Interviewer: The target is the ribonuclease P protein component from Pseudomonadota: MLKVLILKKRKDFVRVAQGLKVAAPGLILQAAQSLSSPHREIPEDGCFLGYTVTKKVGKAHIRNRSKRRLRAAAREVFPDNARAKTDYVLIGRYNTADIEFKKLVSEMKKALCKINKMMSEPQDKTDAKKADDIAD

The starting binder is a nanobody, numbered sequentially along its chain: QVKLQQSGGGLVQPGGSLRLSCAASESITIDNLYGWYRQAPGNQRELVATIDEDGDAEYADSVKGRFTISRDNAKNTVYLQMNNLEPGDTAVYYCNLALSPDIFDITSYWGQGTQVTVSS

Structure prediction before any mutation:
């Protein structure tokens, strides 16, 4: 089983947000390669997981419920399905707090399997030549 | 629009050193993250190192201990010092600047790319 460590630093959330993304009805999953620093070693048998919910989803109690449900589902899904040396972010959506828990778990597992496959496949070479600049 | 102008790079023997530079066209006063990426032919673009506005750096396992990212905010420039280069470091290196006033609102800029070739 893979160790699932906590992703805490704002810069890591920013970095992961520039990586791969899979959207599901009850969550959004992002992933990127783990990095190390003097404060963080990358374990051979571990990954990092962070949770966030935009303020657009609702008031604090709704956002907190969404995070708790994502953590609970992740405890069931990530240890057996996550990829080592990978940073993940789970993003709560408007329905994360209320979706049936078994469905949330199923959607999370599907998203995780999909994003891991995307991390292992070659990228389109034309993307490497294009400016990926959304700020125009 | 921020423009990133890269310089440095070139051909070097294994064990050699190079320093890459990336100059931004203007001062960056909002939350930001610089990064260096690299891409060898036939491979996915790979993140090499990042440095935030506080100077906190992170590295990929493949380069830690050999590469050092740094920034000079007065010159709007980020650097990548590459030591003990190996043939596997051969790639086009791209600098990236992510402007992130909100983690849900990120604008990303890319440099033009700089070839690094390590050949015996």
């Amino acid at each position: 089983m893979l160790k699932v460590l906590i992703l805490k630093k704002r810069k890591d959330f920013v970095r992961v947000a520039q990586g791969l993304k899979v959207a599901a009805p009850g969550l959004i999953l992002q992933a990127a390669q783990s990095l190390s620093s003097p404060h963080r070693e990358i374990p051979e048998d571990g990954c990092f997981l962070g949770y966030t919910v935009t303020k657009k989803v609702g008031k604090a109690h709704i956002r907190n419920r969404s995070k708790r449900r994502l953590r609970a589902a992740a405890r069931e899904v990530f240890p057996d399905n996550a990829r080592a040396k990978t940073d993940y972010v789970l993003i709560g959506r408007y329905n994360t707090a209320d979706i049936e828990f078994k469905k949330l778990v199923s959607e999370m597992k599907k998203a995780l399997c999909k994003i891991n496959k995307m991390m292992s496949e070659p990228q389109d070479k034309t993307d490497a030549k294009k400016a990926d600049d959304i700020a125009d | 629009q921020v423009k990133l102008q890269q310089s440095g790079g070139g051909l070097v023997q294994p064990g050699g050193s190079l320093r890459l530079s990336c100059a931004a066209s203007e001062s960056i006063t909002i939350d930001n993250l610089y990064g260096w990426y690299r891409q060898a032919p036939g491979n996915q673009r790979e993140l090499v190192a990042t440095i935030d506005e506080d100077g906190d750096a992170e590295y990929a396992d493949s380069v830690k201990g050999r590469f050092t990212i740094s920034r000079d905010n007065a010159k709007n420039t980020v650097y990548l010092q590459m030591n003990n280069l190996e043939p596997g470091d051969t790639a086009v290196y791209y600098c990236n600047l992510a402007l992130s006033p909100d983690i849900f609102d990120i604008t990303s800029y890319w440099g033009q790319g700089t070839q690094v070739t390590v050949s015996s």

Designer: Every structure and binding effect here is a prediction, with nothing measured.

Interviewer: What happens to affinity with tyrosine in place of the binder's Ile103?

Designer: Predicted affinity falls sharply. Ile103, in CDR3, rests against the target's Arg10, Phe13 and Thr52. With tyrosine, no reliable bound structure emerges, perhaps because the larger, polar ring does not fit there.

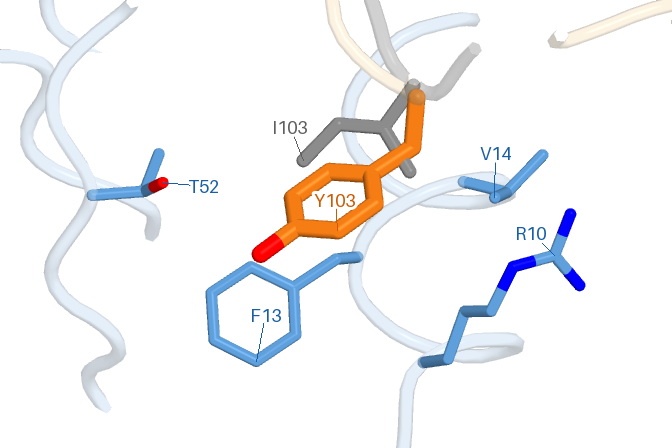
Tyrosine (orange) in place of Ile103 (gray), with target residues Arg10, Phe13, Val14 and Thr52 (blue). In every panel, a dashed line is a polar contact in that particular model; some don't hold up in repeat predictions, and the text doesn't count them.

Interviewer: Which way does affinity move with aspartate in place of Tyr109?

Designer: Steeply downward, by prediction, and the binder's placement becomes uncertain. This CDR3 tyrosine has no consistent contact with the target, so lost contacts do not explain it.

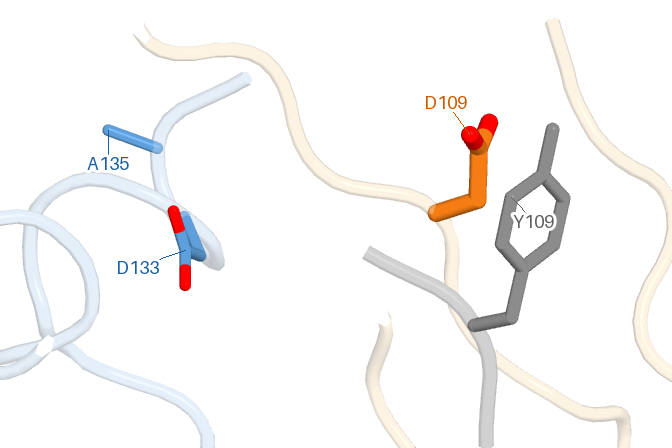
Aspartate in place of Tyr109, with target Asp133 and Ala135.

Interviewer: Say we put glutamate in place of Asp52 and aspartate in place of Glu58. Gain, loss or no real change?

Designer: A large predicted loss, with no dependable complex. In CDR2, Asp52 lies against the target's Lys11, while Glu58 touches Lys11, Leu35 and Ser36 and forms a salt bridge with Arg15. Both charges are preserved, so reach may matter, but neither mutation can be singled out.

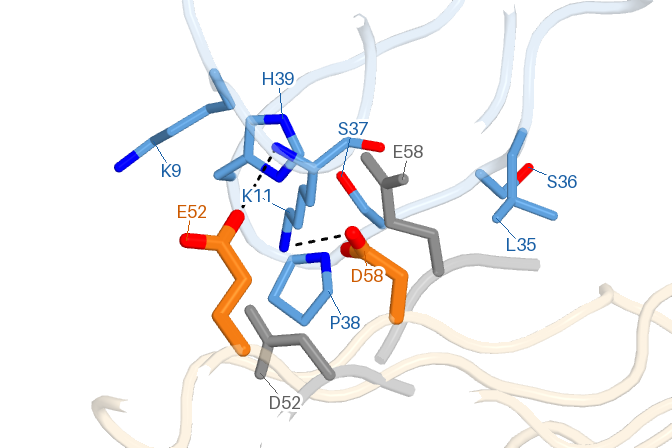
Glutamate in place of Asp52 and aspartate in place of Glu58, with target residues including Lys11, Leu35 and Ser36.

Interviewer: What does asparagine in place of Ser100 do to affinity?

Designer: Computed affinity drops heavily. This CDR3 serine sits against the target's Val14 and hydrogen-bonds to Arg10 through both backbone and side chain. Asparagine yields no trustworthy arrangement, which suggests space is tight.

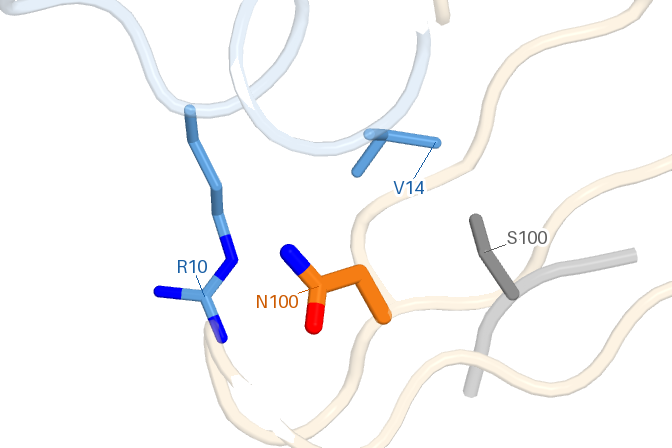
Asparagine in place of Ser100, with target Arg10 and Val14.

Interviewer: Where does affinity go with asparagine in place of Asp56?

Designer: Far down, in the prediction, and the binding geometry is unresolved. Asp56 in CDR2 only grazes the target's Lys11. Its negative charge may help near that lysine, though so faint a contact hardly explains the drop.

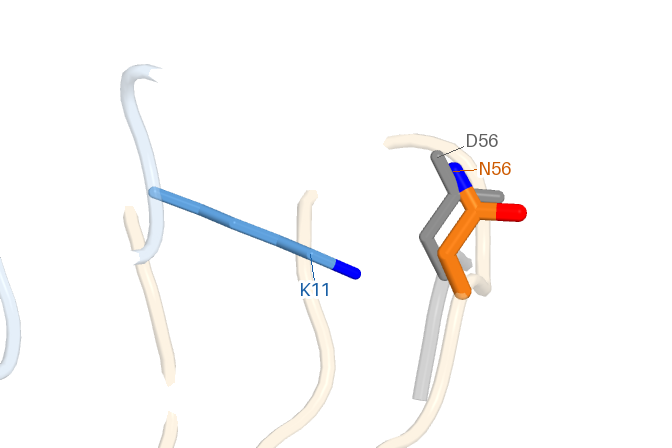
Asparagine in place of Asp56, with target Lys11.

Interviewer: Suppose we put proline in place of Asp31. Gain, loss or neither?

Designer: A predicted gain, and this becomes the parent sequence. Asp31 in CDR1 has a salt bridge with the target's Arg10, which proline merely brushes. The contacts do not explain the gain; proline may stiffen the loop in a useful shape.

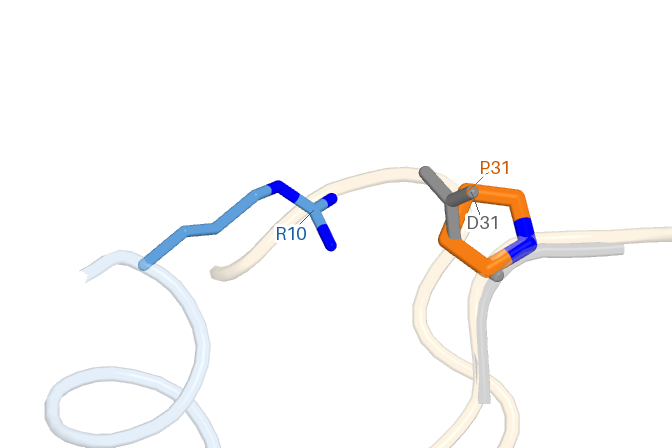
Proline in place of Asp31, with target Arg10.

Interviewer: What happens with serine in place of Glu58?

Designer: Predicted affinity rises, so serine joins the parent sequence. Glutamate pairs with the target's Arg15 but also sits near the negatively charged Asp12. Serine gives up the salt bridge, stays against Leu35 and hydrogen-bonds to Lys11. A small, neutral side chain plausibly avoids the repulsion while fitting well.

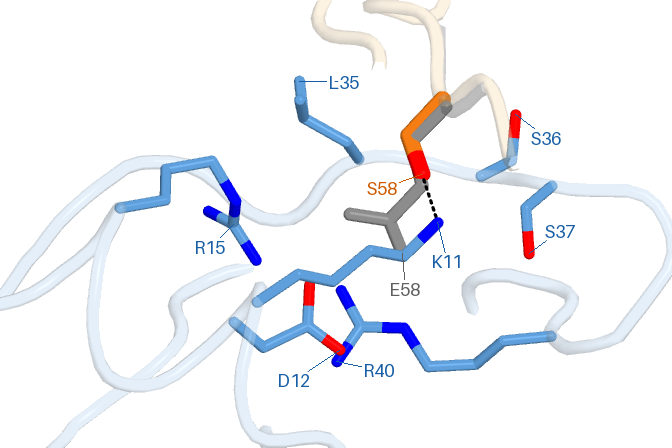
Serine in place of Glu58, with target residues including Lys11, Asp12, Arg15 and Leu35.

Interviewer: Which direction does affinity take with proline in place of Ala57?

Designer: It stays about level in the prediction, and the parent sequence is unchanged. This CDR2 alanine skims the target's Lys11 and Ser36 through Pro38. Proline settles against Pro38 and makes a backbone hydrogen bond to Lys11, without evident benefit.

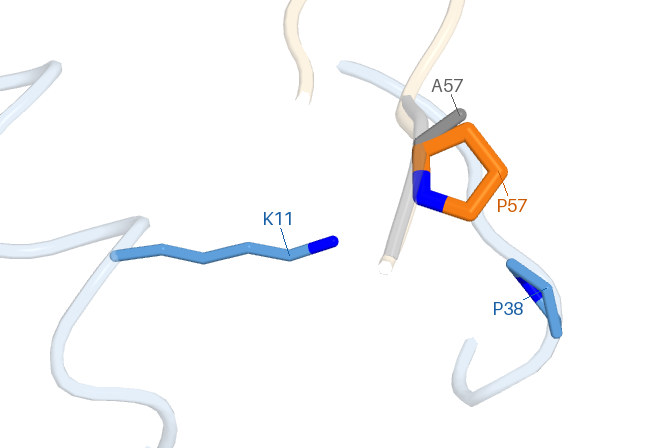
Proline in place of Ala57, with target Lys11 and Pro38.

Interviewer: Say we combine proline in place of Ala57 with alanine in place of Ser100. Gain, loss or no change?

Designer: A computed gain, and both enter the parent sequence. Pro57 makes the same contacts as before. Ala100 loses the side-chain hydrogen bond to the target's Arg10 but keeps the backbone one and the contact with Val14, which a methyl group may suit. The binder's Ser108 also loses its bond to the target's Gln18. Since proline alone changes little, alanine seems to make the difference, though it may need the proline.

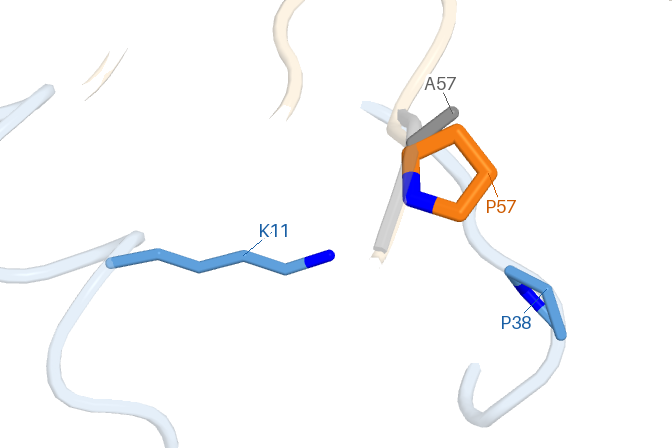
Proline in place of Ala57, with target Lys11 and Pro38.

Interviewer: How does affinity respond to asparagine in place of Ser58?

Designer: It falls in the model. Asparagine keeps the contacts with the target's Lys11 and Leu35 and adds a hydrogen bond to Asp12. The contacts alone do not explain the decline; the extra bulk may be a poor fit.

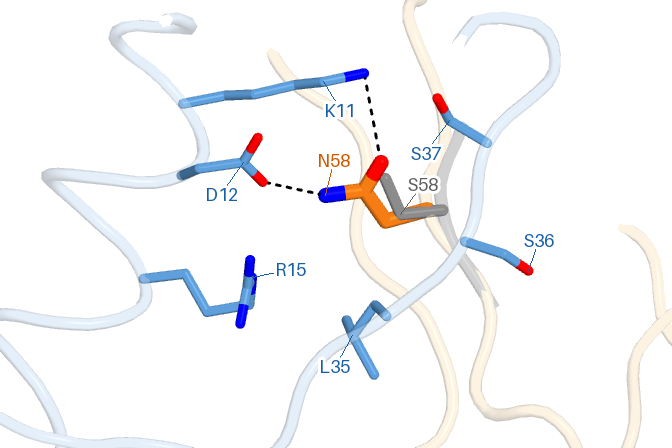
Asparagine in place of Ser58, with target residues including Lys11, Asp12 and Leu35.

Interviewer: Which way does it move with lysine in place of Ser58 and serine in place of Tyr59?

Designer: Sharply downward, as predicted affinity goes. Lys58 gains a salt bridge with the target's Asp12 but loses the hydrogen bond to Lys11, and the binder's Asp56 and Pro57 lose theirs too. Ser59 retains tyrosine's backbone bonds to the target's Ser36. Disturbing the hold on Lys11 may outweigh the new contacts, though either mutation could be responsible.

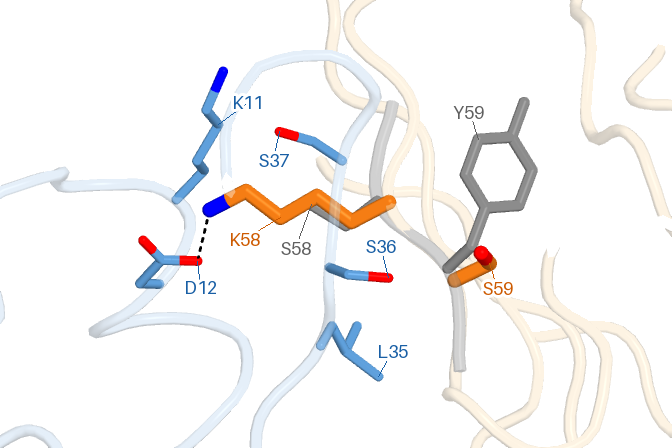
Lysine in place of Ser58 and serine in place of Tyr59, with target residues including Lys11, Asp12 and Ser36.

Interviewer: Suppose we put tyrosine in place of Pro31. Gain, loss or neither?

Designer: A predicted loss. Both residues only graze the target's Arg10, so the large ring adds little. Elsewhere, the binder's Ser108 regains its bond to Gln18, while Asp56 no longer rests against Lys11. The result fits the idea that proline helps through loop shape.

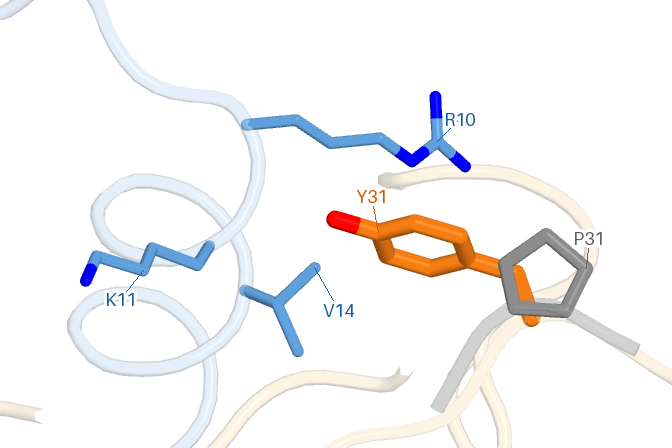
Tyrosine in place of Pro31, with target Arg10, Lys11 and Val14.

Interviewer: What happens to affinity with threonine in place of Ile106?

Designer: Expected affinity falls. This CDR3 isoleucine leans on the target's Val14, whereas the shorter, more polar threonine makes no lasting contact. A new hydrogen bond from the binder's Asn96 to the target's Gln18 apparently cannot replace that hydrophobic contact.

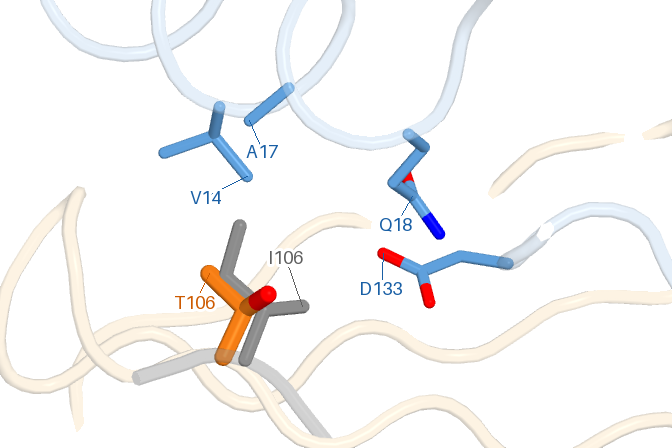
Threonine in place of Ile106, with target residues including Val14, Ala17 and Gln18.

Interviewer: Where does it go with lysine in place of Asp56 and proline in place of Ala100?

Designer: A long way down, by prediction. Pro100 keeps alanine's contacts, and Lys56 keeps its backbone bond to the target's Lys11 but no longer lies against it. The binder's Pro57 loses Lys11 and Pro38, and Ile103 loses Arg10. Repulsion between the lysines is plausible, as is loop strain from proline; this step cannot separate them.

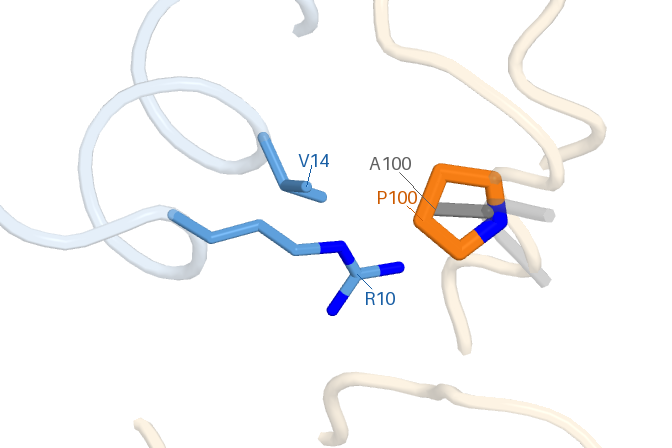
Proline in place of Ala100, with target Arg10 and Val14.

Interviewer: Say we put glutamine in place of Asp52 and glutamine in place of Ala98. Gain, loss or no change?

Designer: A large predicted loss. Gln98 in CDR3 meets the target's Val14 and Gln18 more fully than alanine, but Gln52 largely lets go of Lys11. The binder's Asp56 trades its backbone bond to Lys11 for a salt bridge. Lost charge at 52 or crowding at 98 could each contribute.

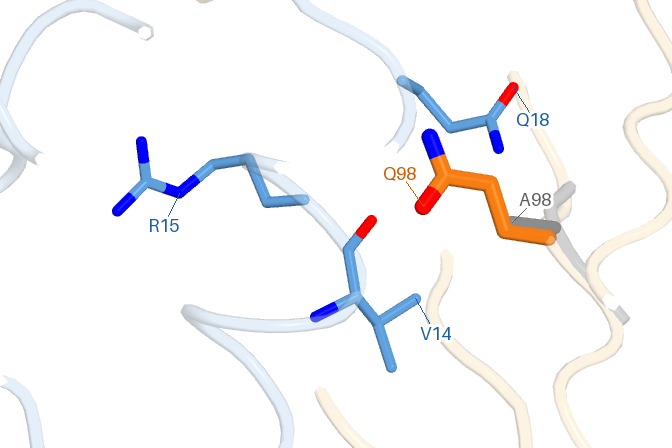
Glutamine in place of Ala98, with target Val14, Arg15 and Gln18.

Interviewer: Which design comes out best overall?

Designer: The one carrying Pro31, Pro57, Ser58 and Ala100, predicted to bind far better than the start, with a confidently modelled interface: QVKLQQSGGGLVQPGGSLRLSCAASESITIPNLYGWYRQAPGNQRELVATIDEDGDPSYADSVKGRFTISRDNAKNTVYLQMNNLEPGDTAVYYCNLALAPDIFDITSYWGQGTQVTVSS

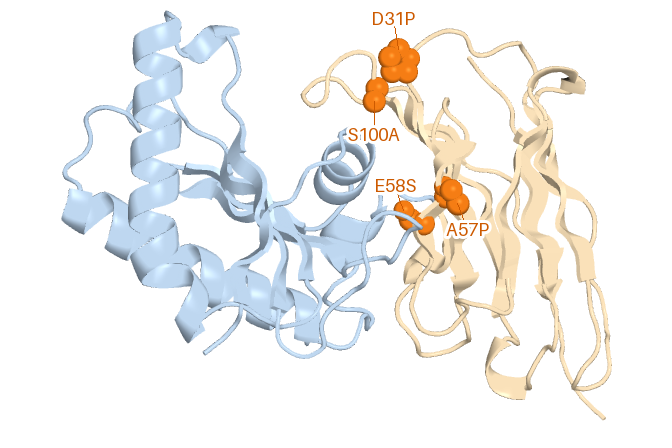
The final complex, with the target pale blue, the binder pale orange and side chains that differ from the start as orange spheres.

Interviewer: What does this target want from a binder?

Designer: The predictions favor hydrophobic CDR3 side chains: Ile103 against the target's Arg10, Phe13 and Thr52, Phe104 against Thr52 through Thr54 and Ile91, and Ile106 against Val14. Binder position 100 does best as a small alanine, its backbone bonded to Arg10.

In CDR2, they favor surrounding the target's Lys11 with aspartates at 52 and 56, proline at 57 and a small, neutral serine at 58, while the backbone of 59 holds the target's Ser36. They also favor proline at 31 and keeping Tyr109, despite little direct contact.

They argue against tyrosine at 103, threonine at 106, bigger side chains at 58 or 100, and removing the negative charge at 56. An added hydrogen bond or salt bridge is not enough on its own to improve predicted binding.